# Fitting a helical minibinder to a NusG-like domain protein

How does a small helical binder cover a surface where greasy side chains lie among charged ones? It must exclude water from the former without stranding the latter. The target posing this problem is a NusG-like N-terminal domain-containing protein from Halobacteriovoraceae.

Target sequence: MSAFNDWYLLQYVSEDGCPIWNYVSENSVEEKVSKALKTIKHSIYEYQGRNLRRQHVLKDIVHNRKIVLSKRAIIPSLIKNDLFIGRVIETEGEYYTLSGLCLLPGDVKNVLKKEGKKVRSLNDVKKEMEFLLKVENLKTKWVRYGHLDAKSIFVFN

Our first lead is a 73-residue minibinder with two helices at the interface: GEEETQLILAIEDVASQWAIDGQKMEKALEKIGPDGDKELAAQVRADFEAKFRKYKSQIISLLKQLRAVVAAN

Modelled complex:
Amino acid sequence: MSAFNDWYLLQYVSEDGCPIWNYVSENSVEEKVSKALKTIKHSIYEYQGRNLRRQHVLKDIVHNRKIVLSKRAIIPSLIKNDLFIGRVIETEGEYYTLSGLCLLPGDVKNVLKKEGKKVRSLNDVKKEMEFLLKVENLKTKWVRYGHLDAKSIFVFN
Amino acid sequence: GEEETQLILAIEDVASQWAIDGQKMEKALEKIGPDGDKELAAQVRADFEAKFRKYKSQIISLLKQLRAVVAAN
Repeated sequence: MSAFNDWYLLQYVSEDGCPIWNYVSENSVEEKVSKALKTIKHSIYEYQGRNLRRQHVLKDIVHNRKIVLSKRAIIPSLIKNDLFIGRVIETEGEYYTLSGLCLLPGDVKNVLKKEGKKVRSLNDVKKEMEFLLKVENLKTKWVRYGHLDAKSIFVFN
Repeated sequence: GEEETQLILAIEDVASQWAIDGQKMEKALEKIGPDGDKELAAQVRADFEAKFRKYKSQIISLLKQLRAVVAAN
């Protein structure tokens, strides 16, 4: 999980006086949950299909990394080259996707990859989160306007 | 085991969605501004806080289940 997401969750829950997070930090089970939480990568992924071992393969196009998912990982109905905003987690040495994928139009992949490289070069977690939220908002705009040309909507200059 | 892993994934799903929605709430309130429509800001806070209460209850329940699975093994 990015440092921003982990910090925000802990701060918010503590300000509400949630006893479970205070109690959680004192137990080994909760330490395992907290450790896994810190591994979450919220990014733009391309589904690359299955490898020879029948494991689902993702490409993180913002960080230029391939991720091989656990054989136990559940993938929604994706087809090769589907592009989406998603969350990937590592627990016990295995990678999984979390729910709530945001599908993106495939024809904006090169635009998003180019802009993602610019954002990655800033080395700033806050800027990455802002970029992902902006992409999600552009997806909402694209859907709302009756599927106008996606390339005219996904513009970053 | 698999049962433990699925419970961990469920907890992380809720926790990370809560963090994302928290950021969405902060951005919505920022857009309104401190001198903006106070009734709208209160409604935005109320809508998101209702979601946060549900996420909190879900995490508490899932943690209880995870502790039980770990203790049984």

All structures and binding outcomes here are computed from modelled interfaces, not measured. Edits always refer to the binder.

## A15W/A19E

What if two alanines in helix 1 become tryptophan and glutamate?

Prediction: Binding is essentially unchanged, and the lead stays. Binder Ala15 only grazes target Leu9 and Leu37, whereas tryptophan packs against target Ile20, Val24 and Leu37. The new glutamate reaches target Asn5. Losses elsewhere, including binder Leu63 against target Ile20, may offset these gains.

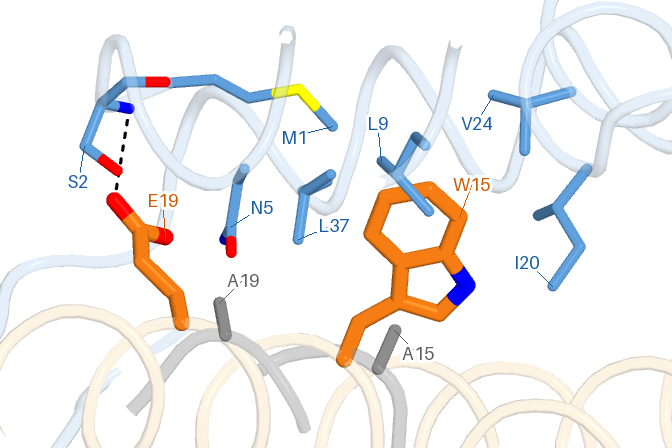
A15W/A19E near target Asn5, Ile20 and Leu37, with old side chains gray, new ones orange and target residues blue. Dashes in these pictures mark polar contacts in a single prediction; the text counts only contacts that most of the models share.

## E26K/K56S

Suppose we reverse a charge in helix 1 and remove one from helix 2?

Prediction: The modelled interaction gets far weaker. Neither original residue holds a steady target contact, and the variant cannot be placed reliably, so contacts offer no explanation.

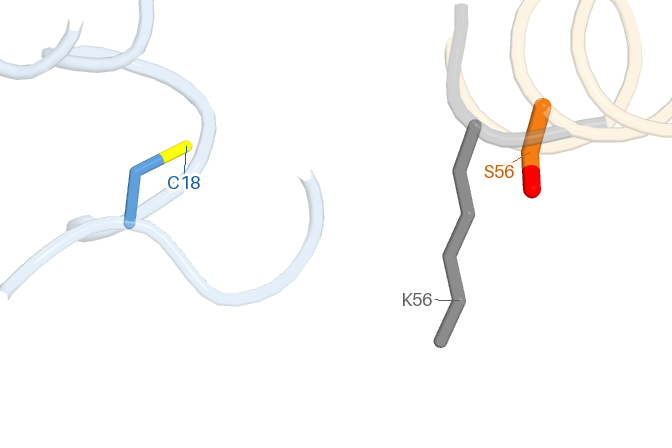
K56S near target Cys18.

## E26V

What about changing only that glutamate, to valine?

Prediction: This is also expected to impair binding severely, leaving no dependable pose. Binder Glu26 apparently matters even without a steady partner.

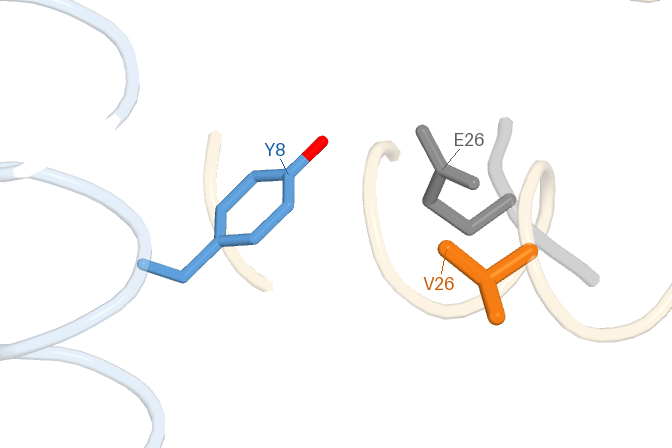
E26V near target Tyr8.

## F52A

What does trimming a helix 2 phenylalanine to alanine do?

Prediction: Modelled binding weakens sharply. Binder Phe52 rests against target Tyr12, and losing that aromatic contact may be why the variant's placement is uncertain.

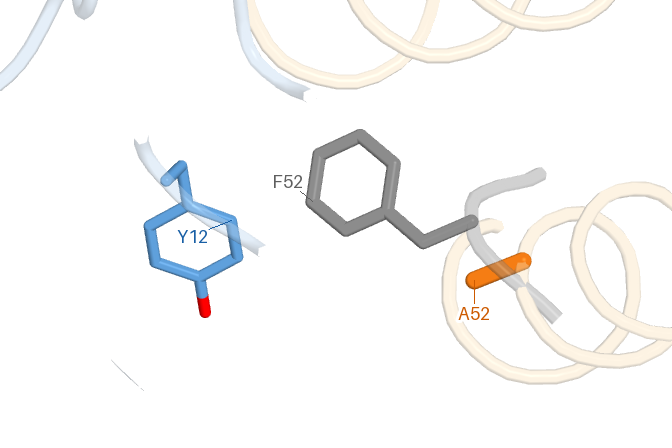
F52A beside target Tyr12.

## D13E/W18Y

How do two conservative edits in helix 1 fare?

Prediction: Together they are expected to impair binding greatly, and no clear pose emerges. In the current lead, Asp13 forms a salt bridge with target Arg87 and hydrogen bonds with target Ser99, while binder Trp18 lies against target Tyr12 and Val13. Either edit could be responsible.

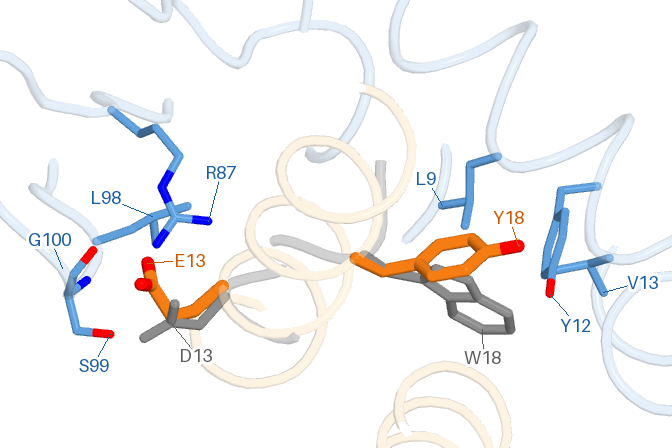
D13E/W18Y laid onto the earlier design's pose, near target Tyr12, Val13, Arg87 and Ser99.

## E2M

What happens with methionine near the binder's N-terminus?

Prediction: The modelled interaction becomes much weaker, with no trustworthy arrangement. Binder Glu2 merely brushes target Arg72, which hardly explains so large an effect.

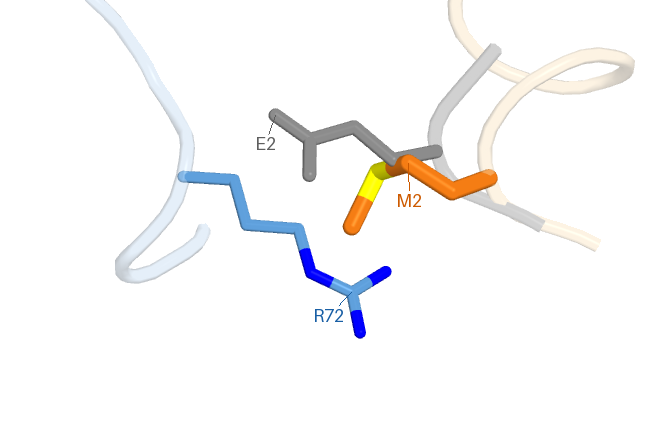
E2M near target Arg72.

## R67V

And valine for an arginine late in helix 2?

Prediction: A large loss of binding is computed, and the pose is unresolved. Binder Arg67 only skims target Tyr23 and Val24. Valine's poor helix propensity might contribute, but the contacts do not settle it.

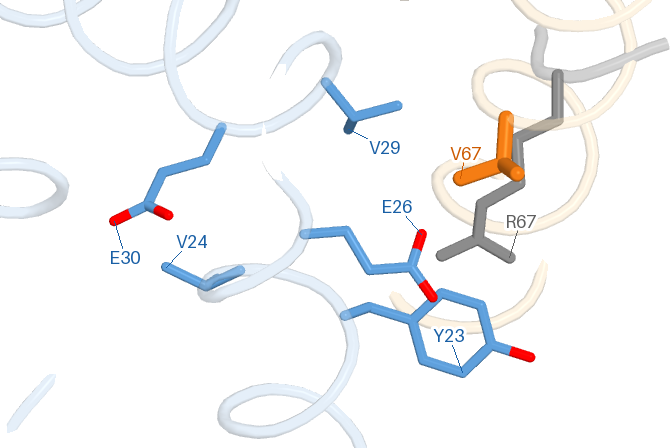
R67V near target Tyr23, Val24 and Glu30.

## W18V

What if the binder's tryptophan becomes a small, branched residue?

Prediction: The edit is expected to impair binding heavily. No convincing complex results, plausibly because valine cannot cover target Tyr12 and Val13 as the broad indole ring does.

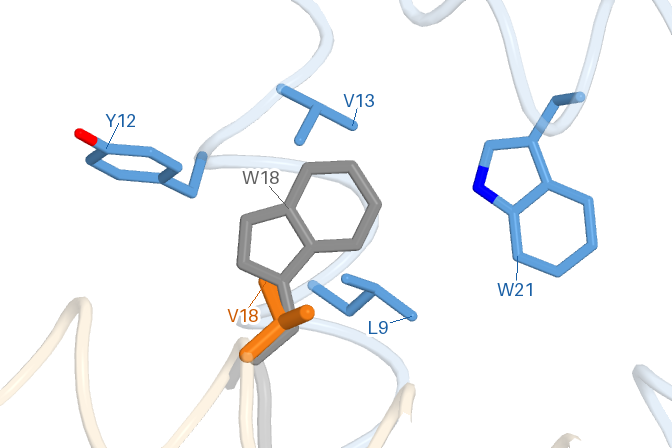
W18V near target Tyr12 and Val13.

## W18Y

Does an aromatic replacement behave differently?

Prediction: Again the modelled interaction is far weaker, with no reliable pose. Tyrosine does this without D13E, suggesting that packing against target Tyr12 and Val13 depends on tryptophan's size or shape.

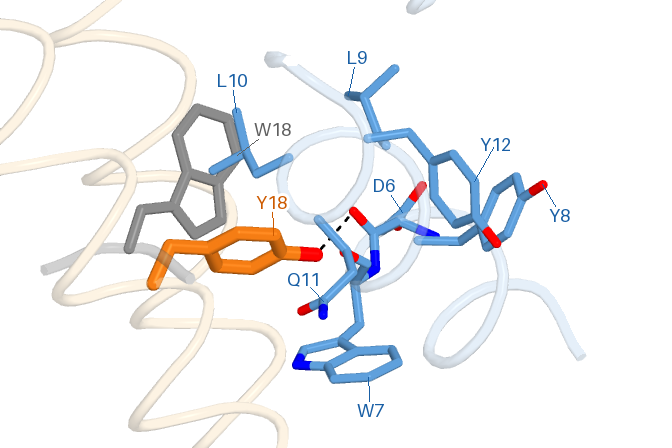
W18Y near target Tyr8, Leu9 and Tyr12.

## D13A/F52Y

What follows from removing a carboxylate in helix 1 and adding a hydroxyl in helix 2?

Prediction: Computed binding falls steeply, and the binder's position is uncertain. Alanine cannot reproduce aspartate's side-chain bonds to target Arg87 and Ser99, while the hydroxyl might disturb packing against target Tyr12. The effects cannot be separated. The starting design remains the current lead.

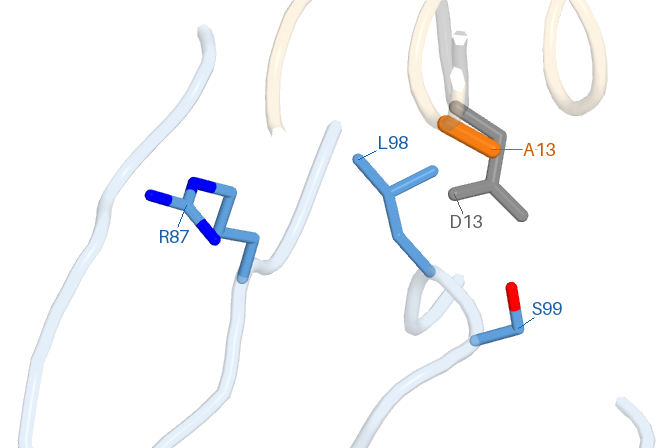
D13A near target Arg87, Leu98 and Ser99.

## Q23F/K27L

Suppose two polar residues in helix 1 turn hydrophobic?

Prediction: The pair is expected to improve binding greatly, and this design becomes the current lead. Binder Gln23 rests on target Met129, whereas phenylalanine spreads across target Lys126, Met129, Glu130 and Leu133. Binder Leu27 gives up lysine's salt bridge to target Glu130 and makes only glancing contact. Burial of the ring probably drives the gain, although neither edit is tested alone.

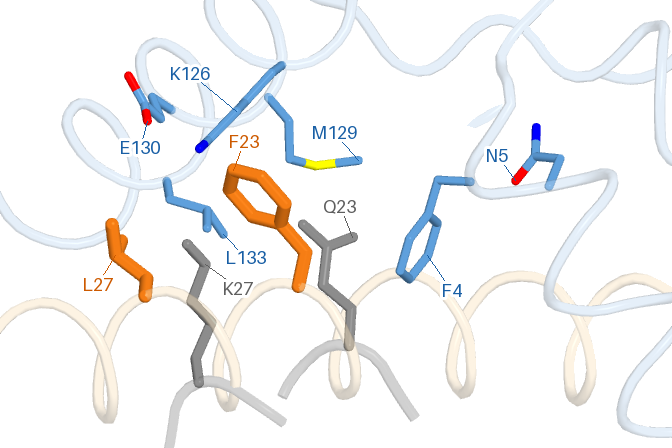
Q23F/K27L near target Lys126, Met129, Glu130 and Leu133.

## A15V/L27R

What if the new leucine becomes arginine, with valine further back along the helix?

Prediction: The modelled interaction gets weaker, so neither edit is kept. Valine packs more fully against target Leu37 than alanine does. Arginine restores a salt bridge to target Glu130 but also approaches the target's positive Lys126. That repulsion, or valine's branching within a helix, may outweigh the added contacts.

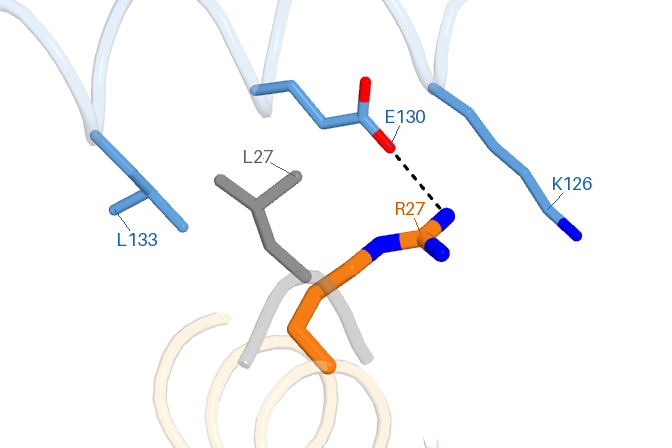
L27R near target Lys126, Glu130 and Leu133.

## E12I

How does isoleucine compare with glutamate at this helix 1 position?

Prediction: Binding stays about level, and the lead holds. Binder Glu12 lies against target Val33, Ala36, Leu37, Ile89 and Leu98. Isoleucine matches that nonpolar chemistry but retains only Ala36, Leu37 and Ile89, so hydrophobicity alone seems insufficient.

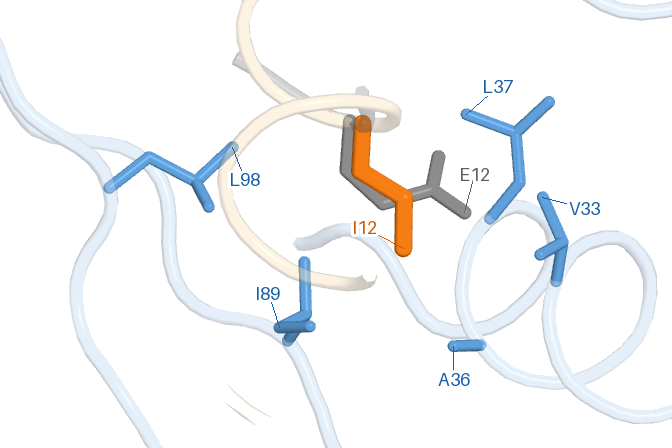
E12I among target Val33, Ala36, Leu37, Ile89 and Leu98.

## E2I

What does isoleucine do near the N-terminus?

Prediction: No appreciable change is computed, and the edit is dropped. Both side chains just brush target Arg72. Contacts do not explain why methionine fares so differently in the starting design.

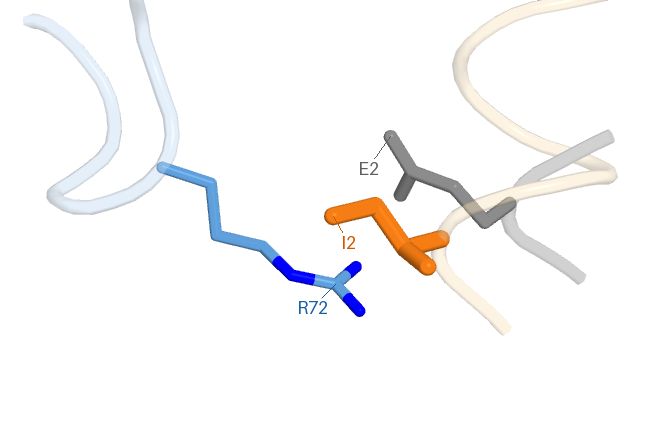
E2I near target Arg72.

## V70E

What about a negative charge near the end of helix 2?

Prediction: The modelled interaction is about as strong as before, leaving the lead in place. Packing against target Val29 gives way to a salt bridge with target Lys32, apparently an even trade.

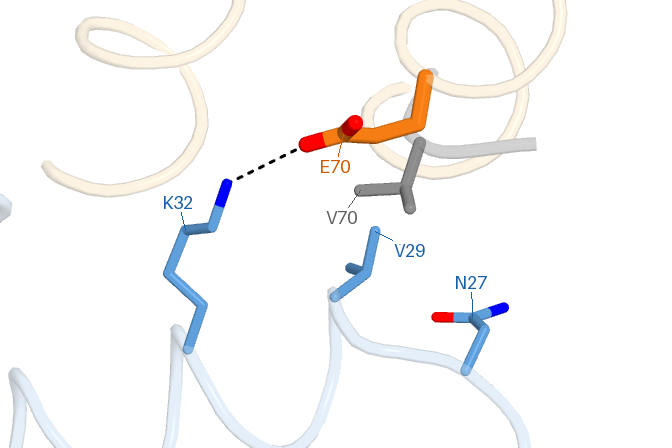
V70E near target Val29 and Lys32.

## E12Y

Suppose binder position 12 carries an aromatic ring?

Prediction: Tyrosine is expected to impair binding severely. It touches the same nonpolar residues as glutamate, but binder Ile8 loses its packing against target Lys32, as does binder Val70 against target Val29. The ring may wedge the surfaces apart.

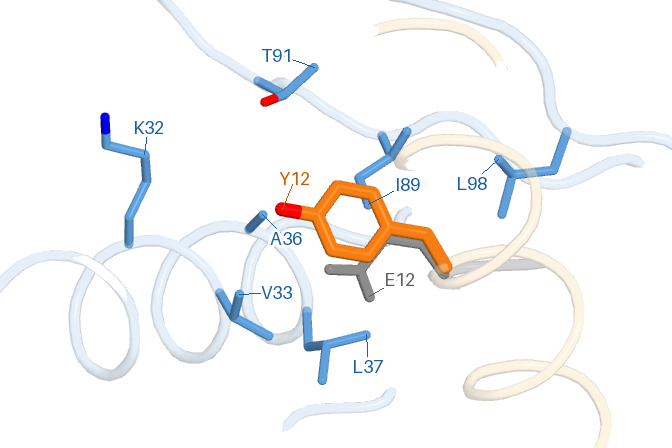
E12Y among target Val33, Ala36, Leu37, Ile89 and Leu98.

## E12G

And with no side chain there at all?

Prediction: The modelled interaction gets stronger, making this the current lead. Glycine scarcely touches the patch that glutamate covers, yet binder Leu9 now packs against target Leu98, and binder Ser16 against target Ile40. The salt bridge from binder Lys24 to target Glu136 is lost. With isoleucine neutral and tyrosine costly, space seems limiting: glycine may let the helix settle closer, despite its usual cost to helix stability.

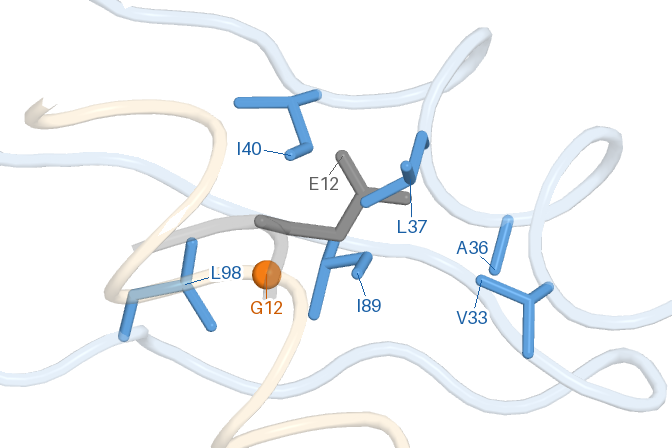
E12G near target Leu37, Ile40, Ile89 and Leu98.

## M25V/L66V

What if each helix receives a valine?

Prediction: Computed binding hardly moves, and neither edit is carried forward. Binder position 25 loses its contact with target Tyr12, while position 66 still meets target Val29. The methionine contact appears dispensable here.

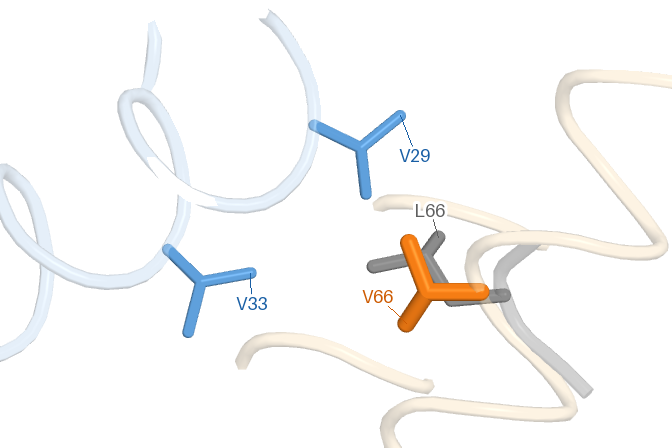
L66V near target Val29 and Val33.

## F52V

How does valine fare in place of the helix 2 phenylalanine?

Prediction: The modelled interaction is much the same, so the lead stands. Binder Phe52 now only grazes target Asp16, and valine has no steady partner. The ring no longer rests on target Tyr12 in this lead, which may explain the contrast with F52A.

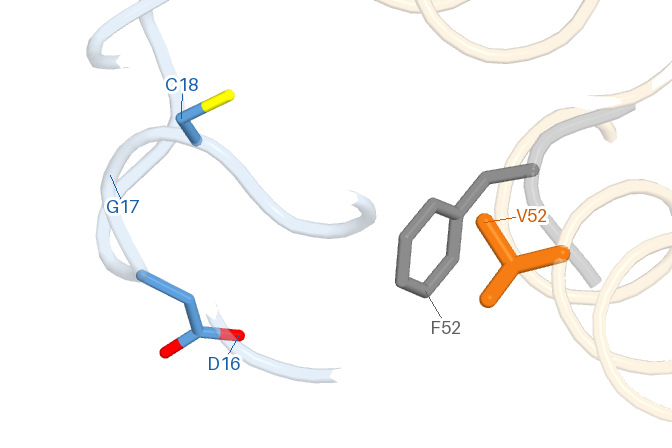
F52V near target Asp16, Gly17 and Cys18.

## What does this target want?

The best design overall carries E12G/Q23F/K27L and is predicted, with a confidently modelled interface, to bind far better than the start.

Final sequence: GEEETQLILAIGDVASQWAIDGFKMELALEKIGPDGDKELAAQVRADFEAKFRKYKSQIISLLKQLRAVVAAN

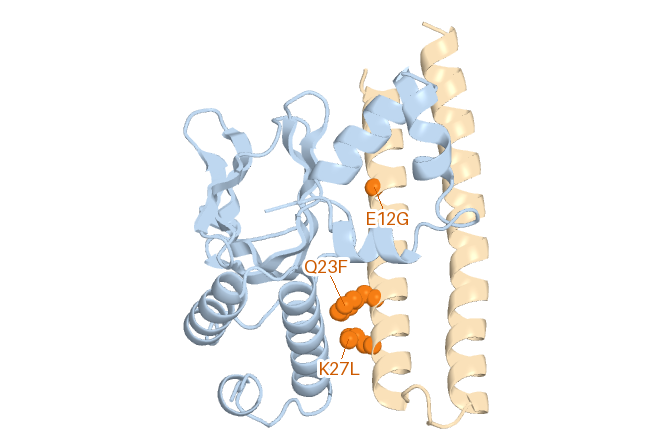
The final complex, with the target pale blue, the binder pale orange and side chains that differ from the start as orange spheres.

The predictions favor bulk in one place and clearance in another. They prefer phenylalanine at binder position 23 against target Met129 and Leu133, tested together with leucine at 27. At binder position 12 they prefer glycine, amid nonpolar contacts from binder Leu9, Ile11 and Ala15.

They also favor keeping binder Trp18, which ends up against target Cys18 and Pro19, and binder Glu26, which hydrogen bonds to target Tyr12 in the final model. Binder Asp13 and Ser16 supply polar links to target Ser99 and Arg87, though Asp13 is changed only in paired edits and Ser16 never. On helix 2, positions 66 and 70 meet target Val29 and tolerate the replacements tried.

The models argue against tyrosine at binder position 12, smaller residues at 18, and the A15V/L27R pair. They also urge care where contacts look sparse, since E2M, E26V and R67V each sharply weaken the starting design's predicted binding.